User: The target is kinesin light chain from Bdelloidea.

Target sequence: MGDYSKALEFYEKAHKIREKALPSNHPDLAQSYNNIGAVYDNMGDYSKALEFYEKSLKIRGKALPPNHPDLAGSYNNIGTTYFGKGDYSKALSFLEKALSIWQKSLPPNHPNIKTVTNSIDYVKKKM

Starting antibody Fv, numbered sequentially along each chain: VH: QVQLVQSGAEVKKPGASVKVSCKASGYTFTDGQLHWVRQAPGQGLEWMGWIRPDDGETNFAQIFQGRVTLTRDTSISTAYMDLNRLKSDDTAVYYCARLQPKMMNMVVKEKFVWGAGTTVTVSS VL: DIQMTQSPSSLSASVGDRVTITCQASQDISDLVNWYQQQPGKAPKLLIYDADNLQTGVPSRFSGSGSGTDFTFTISSLQPEDIGTYYCQQSGKIYTFGGGTKLEIK

Predicted complex (target, then binder):
């Protein structure tokens, strides 16, 4: 149980260093926020995960073109976080955004497209 | 550790109301849903409804609509179930139960963590 | 609301028997059905989720099947520790339970 707490301390410390060293729109900073979000996601703290995923999305939204697959990755992460929060309407909305982008940016048989399609299908059953 | 601590036993007369509390700890209260389930003596489980503490959204079993109100106070991580116009067949143990679904690479898990229950006795 | 009709309401079987319990939903609920075991004085224990998925740590003698409106729960070879009451539950937007099946060992 301490493994996530130690990982979180490490990622947060590394993030503070990057924050001081990098421009506010640098992709490494967005990735750093995403990594912290993923740790909270694995811990089951979806409110905290969402906070950090949204910080990552804010940077990626400014720095990347609208169809960039990393942008879809952010939408997918936010969607699965809303599912964990029990908000199925918001989960569906963000997962569909991710699918839309990945269909335009990835090969048709990419695993991400299959995974997010199955996630969307499941969320629709809950509604 | 996830814990749900419920208020103590209640004795009520027909026509009265009851308010049962459920204080949560060990997780972020605004994550997931809090469900209310009752079980009358010797009877089966009866789902009453859920509340999503993040925004207060609720959903109820039809037989309880108009009689049950679900609320929460996020500042003290506590959910409440109010049942009005009590009848003798409302005598039951009332449980709160937390549901946090998890979606990980197409794997979805739904598991309740249950409170210990609150006995409500309705007698004339 | 979508109703869950569970049958039988009780049954008695011998160790080693195959036990079958059914649930019928009044409307299509896809595969969103859970099966629980409840022993006296205890919280319900999840056995099967989404109609046919075995919960981690649950013995393989337990299984579920079905989709749409008709669902079946099976114990392939009844063991003494399987005594209790079994419930189906829809798990979509609402979470209503079937009426339960009290299982006794002869």
């Amino acid at each position: 149980m301490g493994d996530y707490s130690k990982a979180l301390e490490f990622y947060e410390k590394a993030h503070k260093i990057r924050e001081k060293a990098l421009p506010s729109n640098h992709p490494d900073l967005a990735q750093s926020y995403n990594n912290i979000g993923a740790v909270y996601d694995n811990m089951g703290d979806y409110s905290k995960a969402l906070e950090f995923y949204e910080k990552s999305l804010k940077i990626r939204g400014k720095a990347l073109p609208p169809n960039h697959p990393d942008l879809a990755g952010s939408y997918n992460n936010i969607g699965t976080t809303y599912f964990g929060k029990g908000d199925y309407s918001k989960a569906l909305s963000f997962l569909e955004k991710a699918l839309s982008i990945w269909q335009k940016s990835l090969p048709p048989n990419h695993p991400n497209i299959k995974t997010v399609t199955n996630s969307i299908d499941y969320v629709k059953k809950k509604m | 550790q996830v814990q749900l601590v419920q208020s103590g036993a209640e004795v009520k007369k027909p026509g009265a109301s009851v308010k049962v509390s459920c204080k949560a700890s060990g997780y972020t209260f605004t994550d997931g849903q809090l469900h209310w389930v009752r079980q009358a003596p010797g009877q089966g489980l009866e789902w009453m409804g859920w509340i999503r503490p993040d925004d207060g959204e609720t959903n109820f079993a039809q037989i309880f609509q108009g009689r049950v109100t679900l609320t929460r106070d996020t500042s003290i991580s506590t959910a409440y179930m109010d049942l009005n116009r009590l009848k003798s067949d409302d005598t039951a143990v009332y449980y709160c139960a937390r549901l946090q679904p998890k979606m990980m690479n197409m794997v979805v898990k739904e598991k309740f963590v249950w409170g210990a229950g609150t006995t409500v006795t309705v007698s004339s | 609301d979508i109703q869950m009709t569970q049958s039988p309401s009780s049954l008695s079987a011998s160790v080693g028997d195959r036990v079958t319990i059914t649930c019928q939903a009044s409307q299509d609920i896809s595969d969103l059905v859970n099966w629980y075991q409840q022993q006296p004085g205890k919280a319900p224990k999840l056995l099967i989720y989404d109609a046919d998925n075995l919960q981690t740590g649950v013995p393989s003698r337990f299984s579920g099947s079905g989709s749409g409106t008709d669902f079946t729960f099976t114990i392939s070879s009844l063991q003494p520790e399987d005594i209790g009451t079994y419930y189906c539950q829809q798990s979509g937007k609402i979470y209503t339970f079937g009426g339960g099946t009290k299982l006794e060992i002869k």

Reply: Every structure and outcome discussed here comes from computational prediction, not measurement.

User: How does heavy-chain Asp31→Ser + light-chain Ser91→Leu fare?

Reply: It ranks worse than the starting parent sequence. Heavy-chain Ser31 still touches target Tyr46 but loses aspartate's salt bridge to Lys85 and hydrogen bonds to Tyr46 and Ser47. Light-chain Leu91 keeps its backbone bond to target Lys126, so the heavy-chain replacement seems the likelier cause.

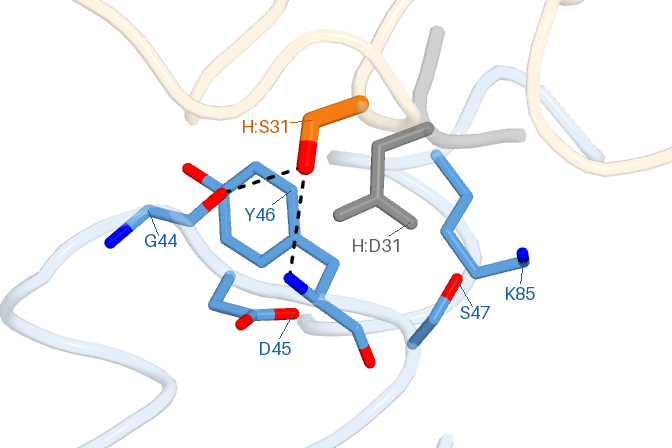
Heavy-chain Asp31→Ser (old side chain gray, new orange) with target Tyr46, Ser47 and Lys85 (blue). These views use one predicted model apiece and draw its polar contacts as dashes; some don't hold up in repeat predictions, and the text doesn't count them.

User: What about heavy-chain Val108→Thr + light-chain Ser30→Arg?

Reply: This is a predicted loss. Light-chain Arg30 gains a salt bridge to target Asp121, but the pose shifts, and the more polar heavy-chain Thr108 meets target Tyr46 instead of valine's partners, Phe83 and Tyr122.

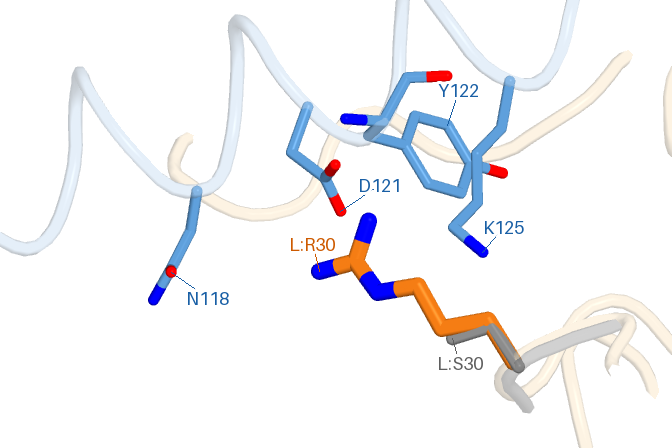
Light-chain Ser30→Arg with target Asp121, Tyr122 and Lys125, the old binder overlaid on the new pose.

User: And heavy-chain Thr28→Trp + light-chain Leu32→Lys?

Reply: The design scores far below the parent sequence. Originally, heavy-chain Thr28 hydrogen-bonds to target Asp45, and light-chain Leu32 rests against target Tyr122 and Lys125. The altered antibody cannot be placed reliably, so no new contacts explain the loss.

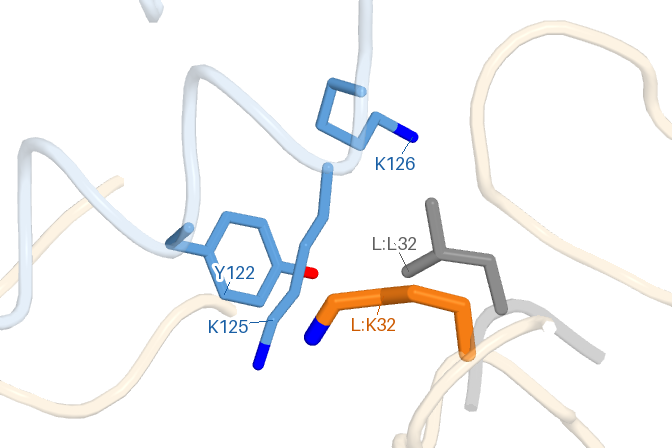
Light-chain Leu32→Lys with target Tyr122, Lys125 and Lys126.

User: What does heavy-chain Lys102→Ser do?

Reply: It is predicted to be helpful and enters the parent sequence. In CDR-H3, lysine only grazes target Asp41, Asn42, Tyr46 and Phe83, and serine grazes just Phe83. Heavy-chain Arg98 gains a hydrogen bond to the target Gly44 backbone, but other contacts disappear, leaving the reason unclear.

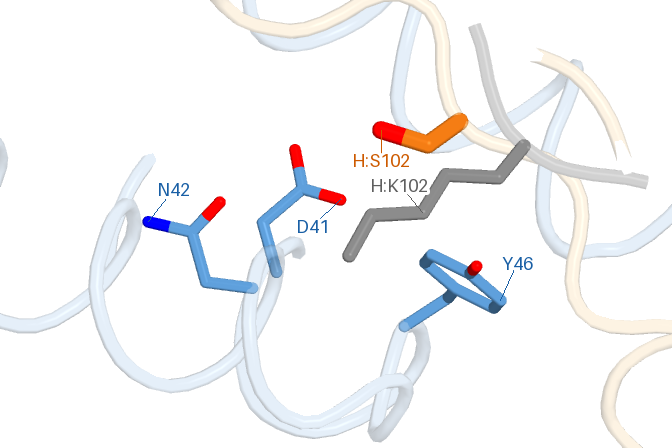
Heavy-chain Lys102→Ser with target Asp41, Asn42 and Tyr46.

User: How about heavy-chain Asp31→Asn + Gln100→His?

Reply: That brings a large predicted loss. Neutral asparagine gives up the salt bridge to target Lys85 and the bonds to Ser47, while histidine loses glutamine's contact with target Gly44. The pose also shifts, and either replacement could be responsible.

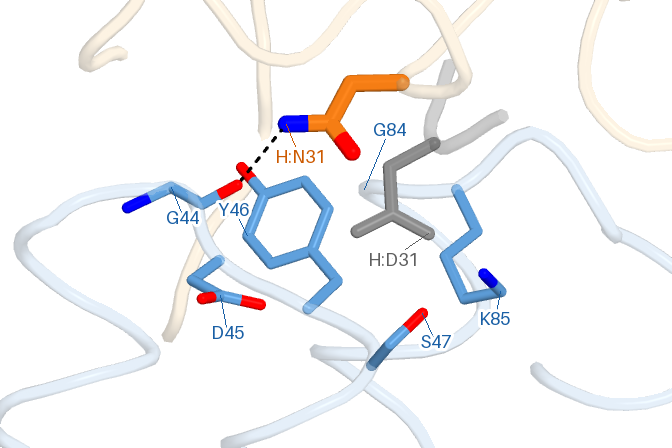
Heavy-chain Asp31→Asn with target Gly44, Tyr46, Ser47 and Lys85.

User: What happens with heavy-chain Pro101→Gln + Met106→Gly?

Reply: The design ranks better, and both CDR-H3 replacements carry forward. Glutamine keeps proline's backbone bond to target Tyr46 and contact with Phe83, and now touches and hydrogen-bonds to Tyr88, a plausible partner for an amide. Methionine has no stable partner, and glycine only brushes target Thr115 and Ser119. Neither replacement can be credited alone.

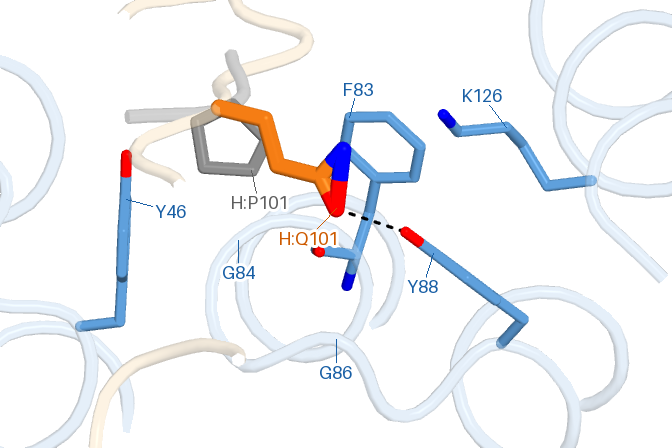
Heavy-chain Pro101→Gln with target Tyr46, Phe83 and Tyr88.

User: And heavy-chain Asp54→Trp + light-chain Gly92→Trp?

Reply: The pair is predicted to be harmful. Heavy-chain Trp54, in CDR-H2, trades a salt bridge with target Lys85 for packing along Lys85 to Asp87 and a hydrogen bond to Asp87. Light-chain Trp92 reaches target Lys125, which loses its salt bridge to light-chain Asp31. The added packing may not repay the lost charge pairs.

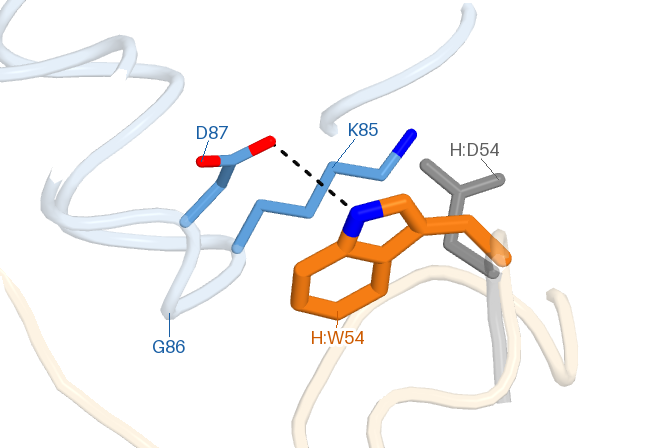
Heavy-chain Asp54→Trp with target Lys85, Gly86 and Asp87.

User: What about heavy-chain Arg98→Ile + light-chain Asp50→Tyr?

Reply: This ranks about level, so the parent sequence stays. Heavy-chain position 98 has little target contact to lose. Light-chain Tyr50 still touches target Tyr122 without aspartate's hydrogen bond, and light-chain Asp31 forms one instead, perhaps compensating.

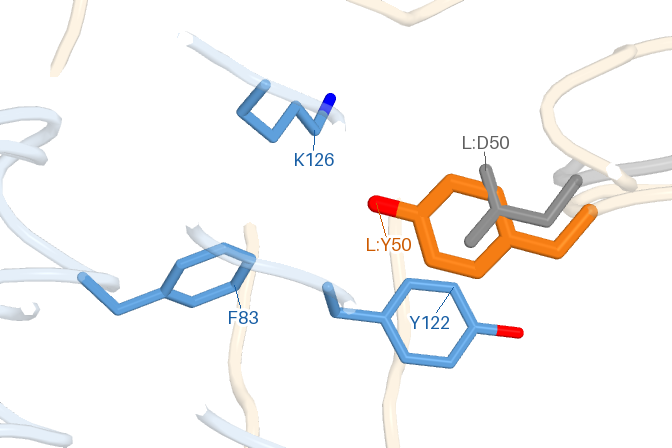
Light-chain Asp50→Tyr with target Phe83, Tyr122 and Lys126.

User: How does heavy-chain Ser102→Trp + Met104→Glu compare?

Reply: It is predicted to be harmless, but is not kept. Tryptophan, like serine, only skims target Tyr46 and Phe83. Glutamate drops methionine's contact with target Asp41, possibly through charge repulsion, at no evident net cost.

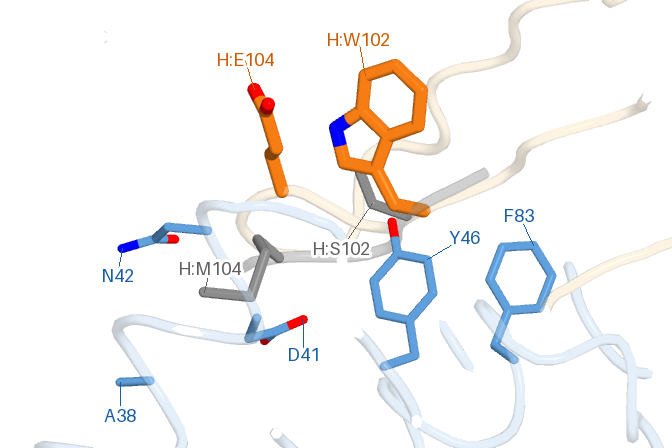
Heavy-chain Ser102→Trp + Met104→Glu with target Asp41, Tyr46 and Phe83.

User: What does heavy-chain Asp31→Arg do alone?

Reply: It scores below the parent sequence. Arginine lies against target Gly44 and Tyr46, without the Ser47 bonds or Lys85 salt bridge. Aspartate's polar network in CDR-H1 apparently outweighs its closeness to the like-charged target Asp45.

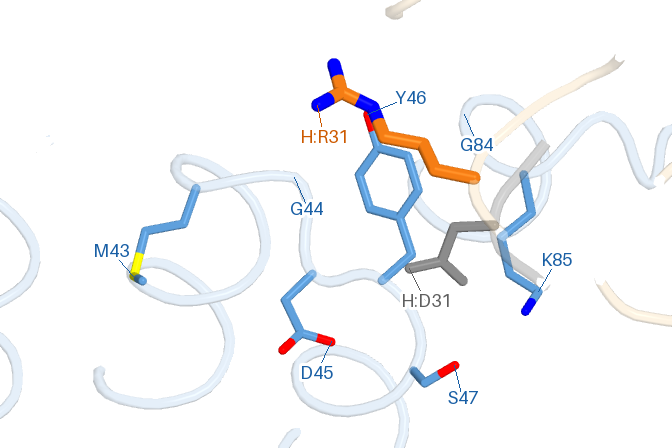
Heavy-chain Asp31→Arg with target Gly44, Asp45, Tyr46 and Lys85.

User: And heavy-chain Gln33→Leu + Gln100→Asp?

Reply: This is a predicted gain, and both join the parent sequence. The glutamines make only marginal contact, whereas leucine settles against target Gly86 and Tyr88, and aspartate hydrogen-bonds to target Tyr46. A nonpolar chain suits a tyrosine ring and a carboxylate suits a tyrosine hydroxyl, so either or both may help.

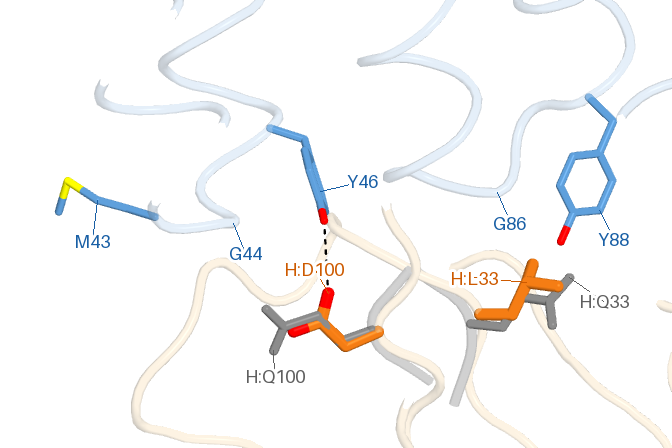
Heavy-chain Gln33→Leu + Gln100→Asp with target Tyr46, Gly86 and Tyr88.

User: What comes of heavy-chain Asp31→Val + Met103→Leu?

Reply: The design ranks far worse. Valine touches target Tyr46 and Lys85 but cannot make aspartate's polar bonds. Leucine retains target Thr80, Phe83 and Ser119 but misses Tyr122 and Val123, which the longer methionine reaches. Both losses may contribute.

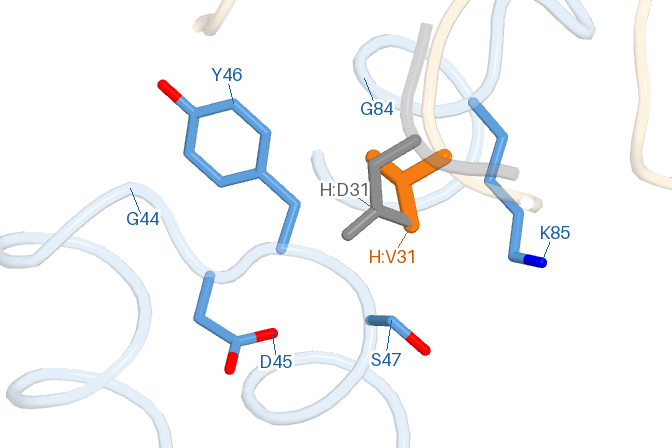
Heavy-chain Asp31→Val with target Tyr46, Ser47 and Lys85.

User: What about the reversal, heavy-chain Ser102→Lys?

Reply: It scores about the same, and serine stays. Lysine now contacts target Asn42 and bonds to its backbone, whereas serine hardly engages the target. Serine's earlier advantage seems to depend on the surrounding sequence.

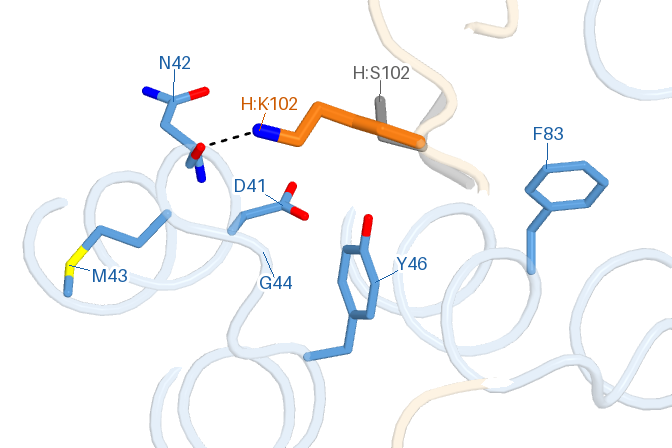
Heavy-chain Ser102→Lys with target Asn42, Tyr46 and Phe83.

User: How does light-chain Ser91→Tyr fare?

Reply: It is predicted to be very harmful. This CDR-L3 residue's backbone bond moves from target Lys126 to Tyr122, and light-chain Ser30 and Asp31 lose their polar links to target Lys125. The bulky ring may disturb how the light chain sits.

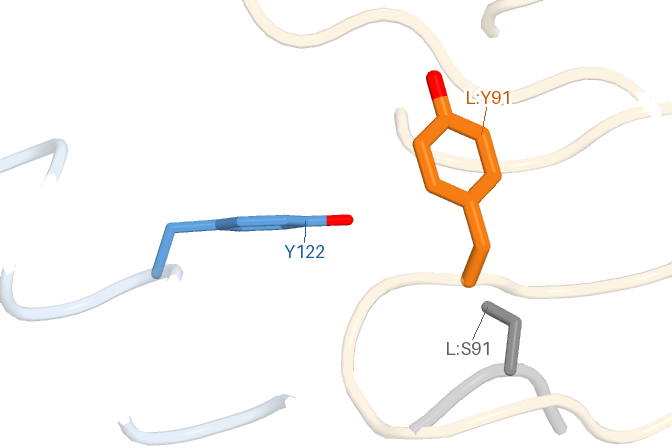
Light-chain Ser91→Tyr with target Tyr122.

User: And heavy-chain Asp54→Ser + Gly106→Arg?

Reply: The result is a large predicted loss. Both positions go from faint contact to no stable contact, which explains little. Elsewhere, heavy-chain Asp100 and Gln101 lose their bonds to target Tyr46, suggesting an indirect effect on CDR-H3.

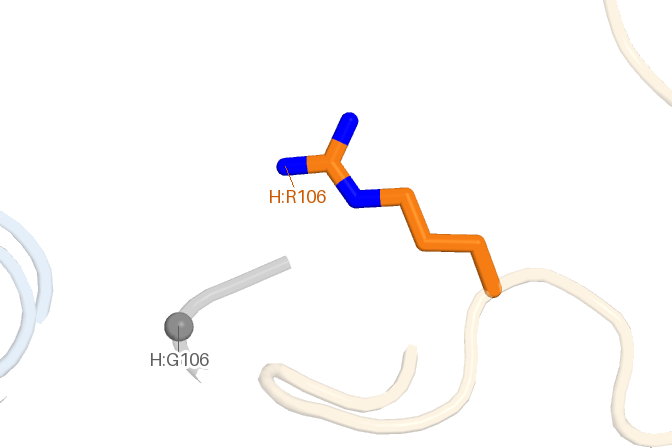
Heavy-chain Gly106→Arg, the old binder overlaid on the new pose, with no target residue close enough to draw.

User: What about heavy-chain Asp31→Asn + light-chain Ser30→Val?

Reply: It scores far below the parent sequence. Heavy-chain Asn31 keeps hydrogen bonds to target Ser47 this time, but again lacks the Lys85 salt bridge. Light-chain Val30 touches target Lys125 without serine's hydrogen bond. The two effects cannot be separated.

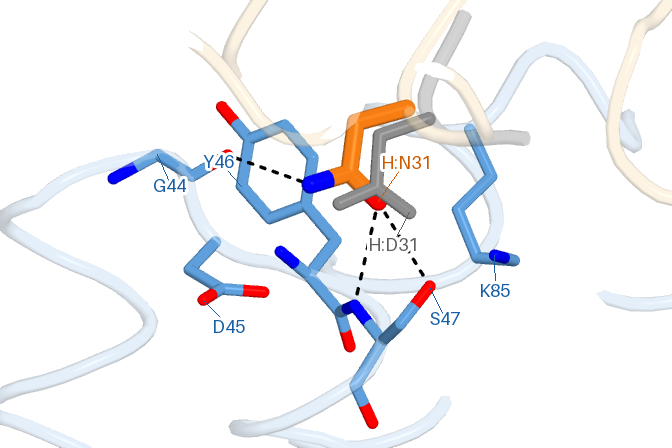
Heavy-chain Asp31→Asn with target Gly44, Ser47 and Lys85.

User: Which design is best overall?

Reply: The one carrying heavy-chain Gln33→Leu + Gln100→Asp + Pro101→Gln + Lys102→Ser + Met106→Gly, with the light chain unchanged. It ranks far better than the start, and its interface is predicted with confidence.

Its sequence: VH: QVQLVQSGAEVKKPGASVKVSCKASGYTFTDGLLHWVRQAPGQGLEWMGWIRPDDGETNFAQIFQGRVTLTRDTSISTAYMDLNRLKSDDTAVYYCARLDQSMMNGVVKEKFVWGAGTTVTVSS VL: DIQMTQSPSSLSASVGDRVTITCQASQDISDLVNWYQQQPGKAPKLLIYDADNLQTGVPSRFSGSGSGTDFTFTISSLQPEDIGTYYCQQSGKIYTFGGGTKLEIK

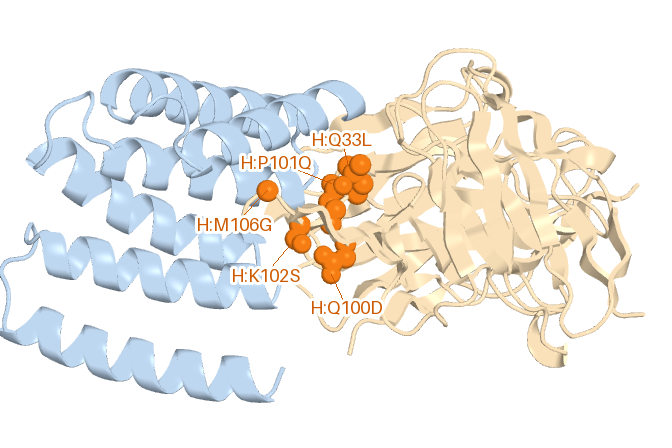
The whole final complex, target pale blue and binder pale orange, with side chains that differ from the start as orange spheres.

User: What does this target want from a binder?

Reply: The predictions favor aspartate at heavy-chain position 31, bonding to target Tyr46, Ser47 and Lys85. Every design replacing it ranks worse, though only arginine is tested alone. They also favor nonpolar heavy-chain Leu33 and hydrogen-bonding Gln101 at target Tyr88, heavy-chain Asp100 at target Tyr46, and long, hydrophobic heavy-chain Met103 between target Phe83 and Tyr122, although that evidence comes from paired replacements. Heavy-chain position 102 tolerates varied side chains.

Target Tyr122, Lys125 and Lys126 appear well served by small, polar light-chain Ser30 and Ser91, acidic Asp31 and nonpolar Leu32. The predictions argue against tyrosine at light-chain position 91 and, less directly, against positive charge at light-chain positions 30 and 32 or heavy-chain position 106, or trading salt bridges to the target's lysines for bulk.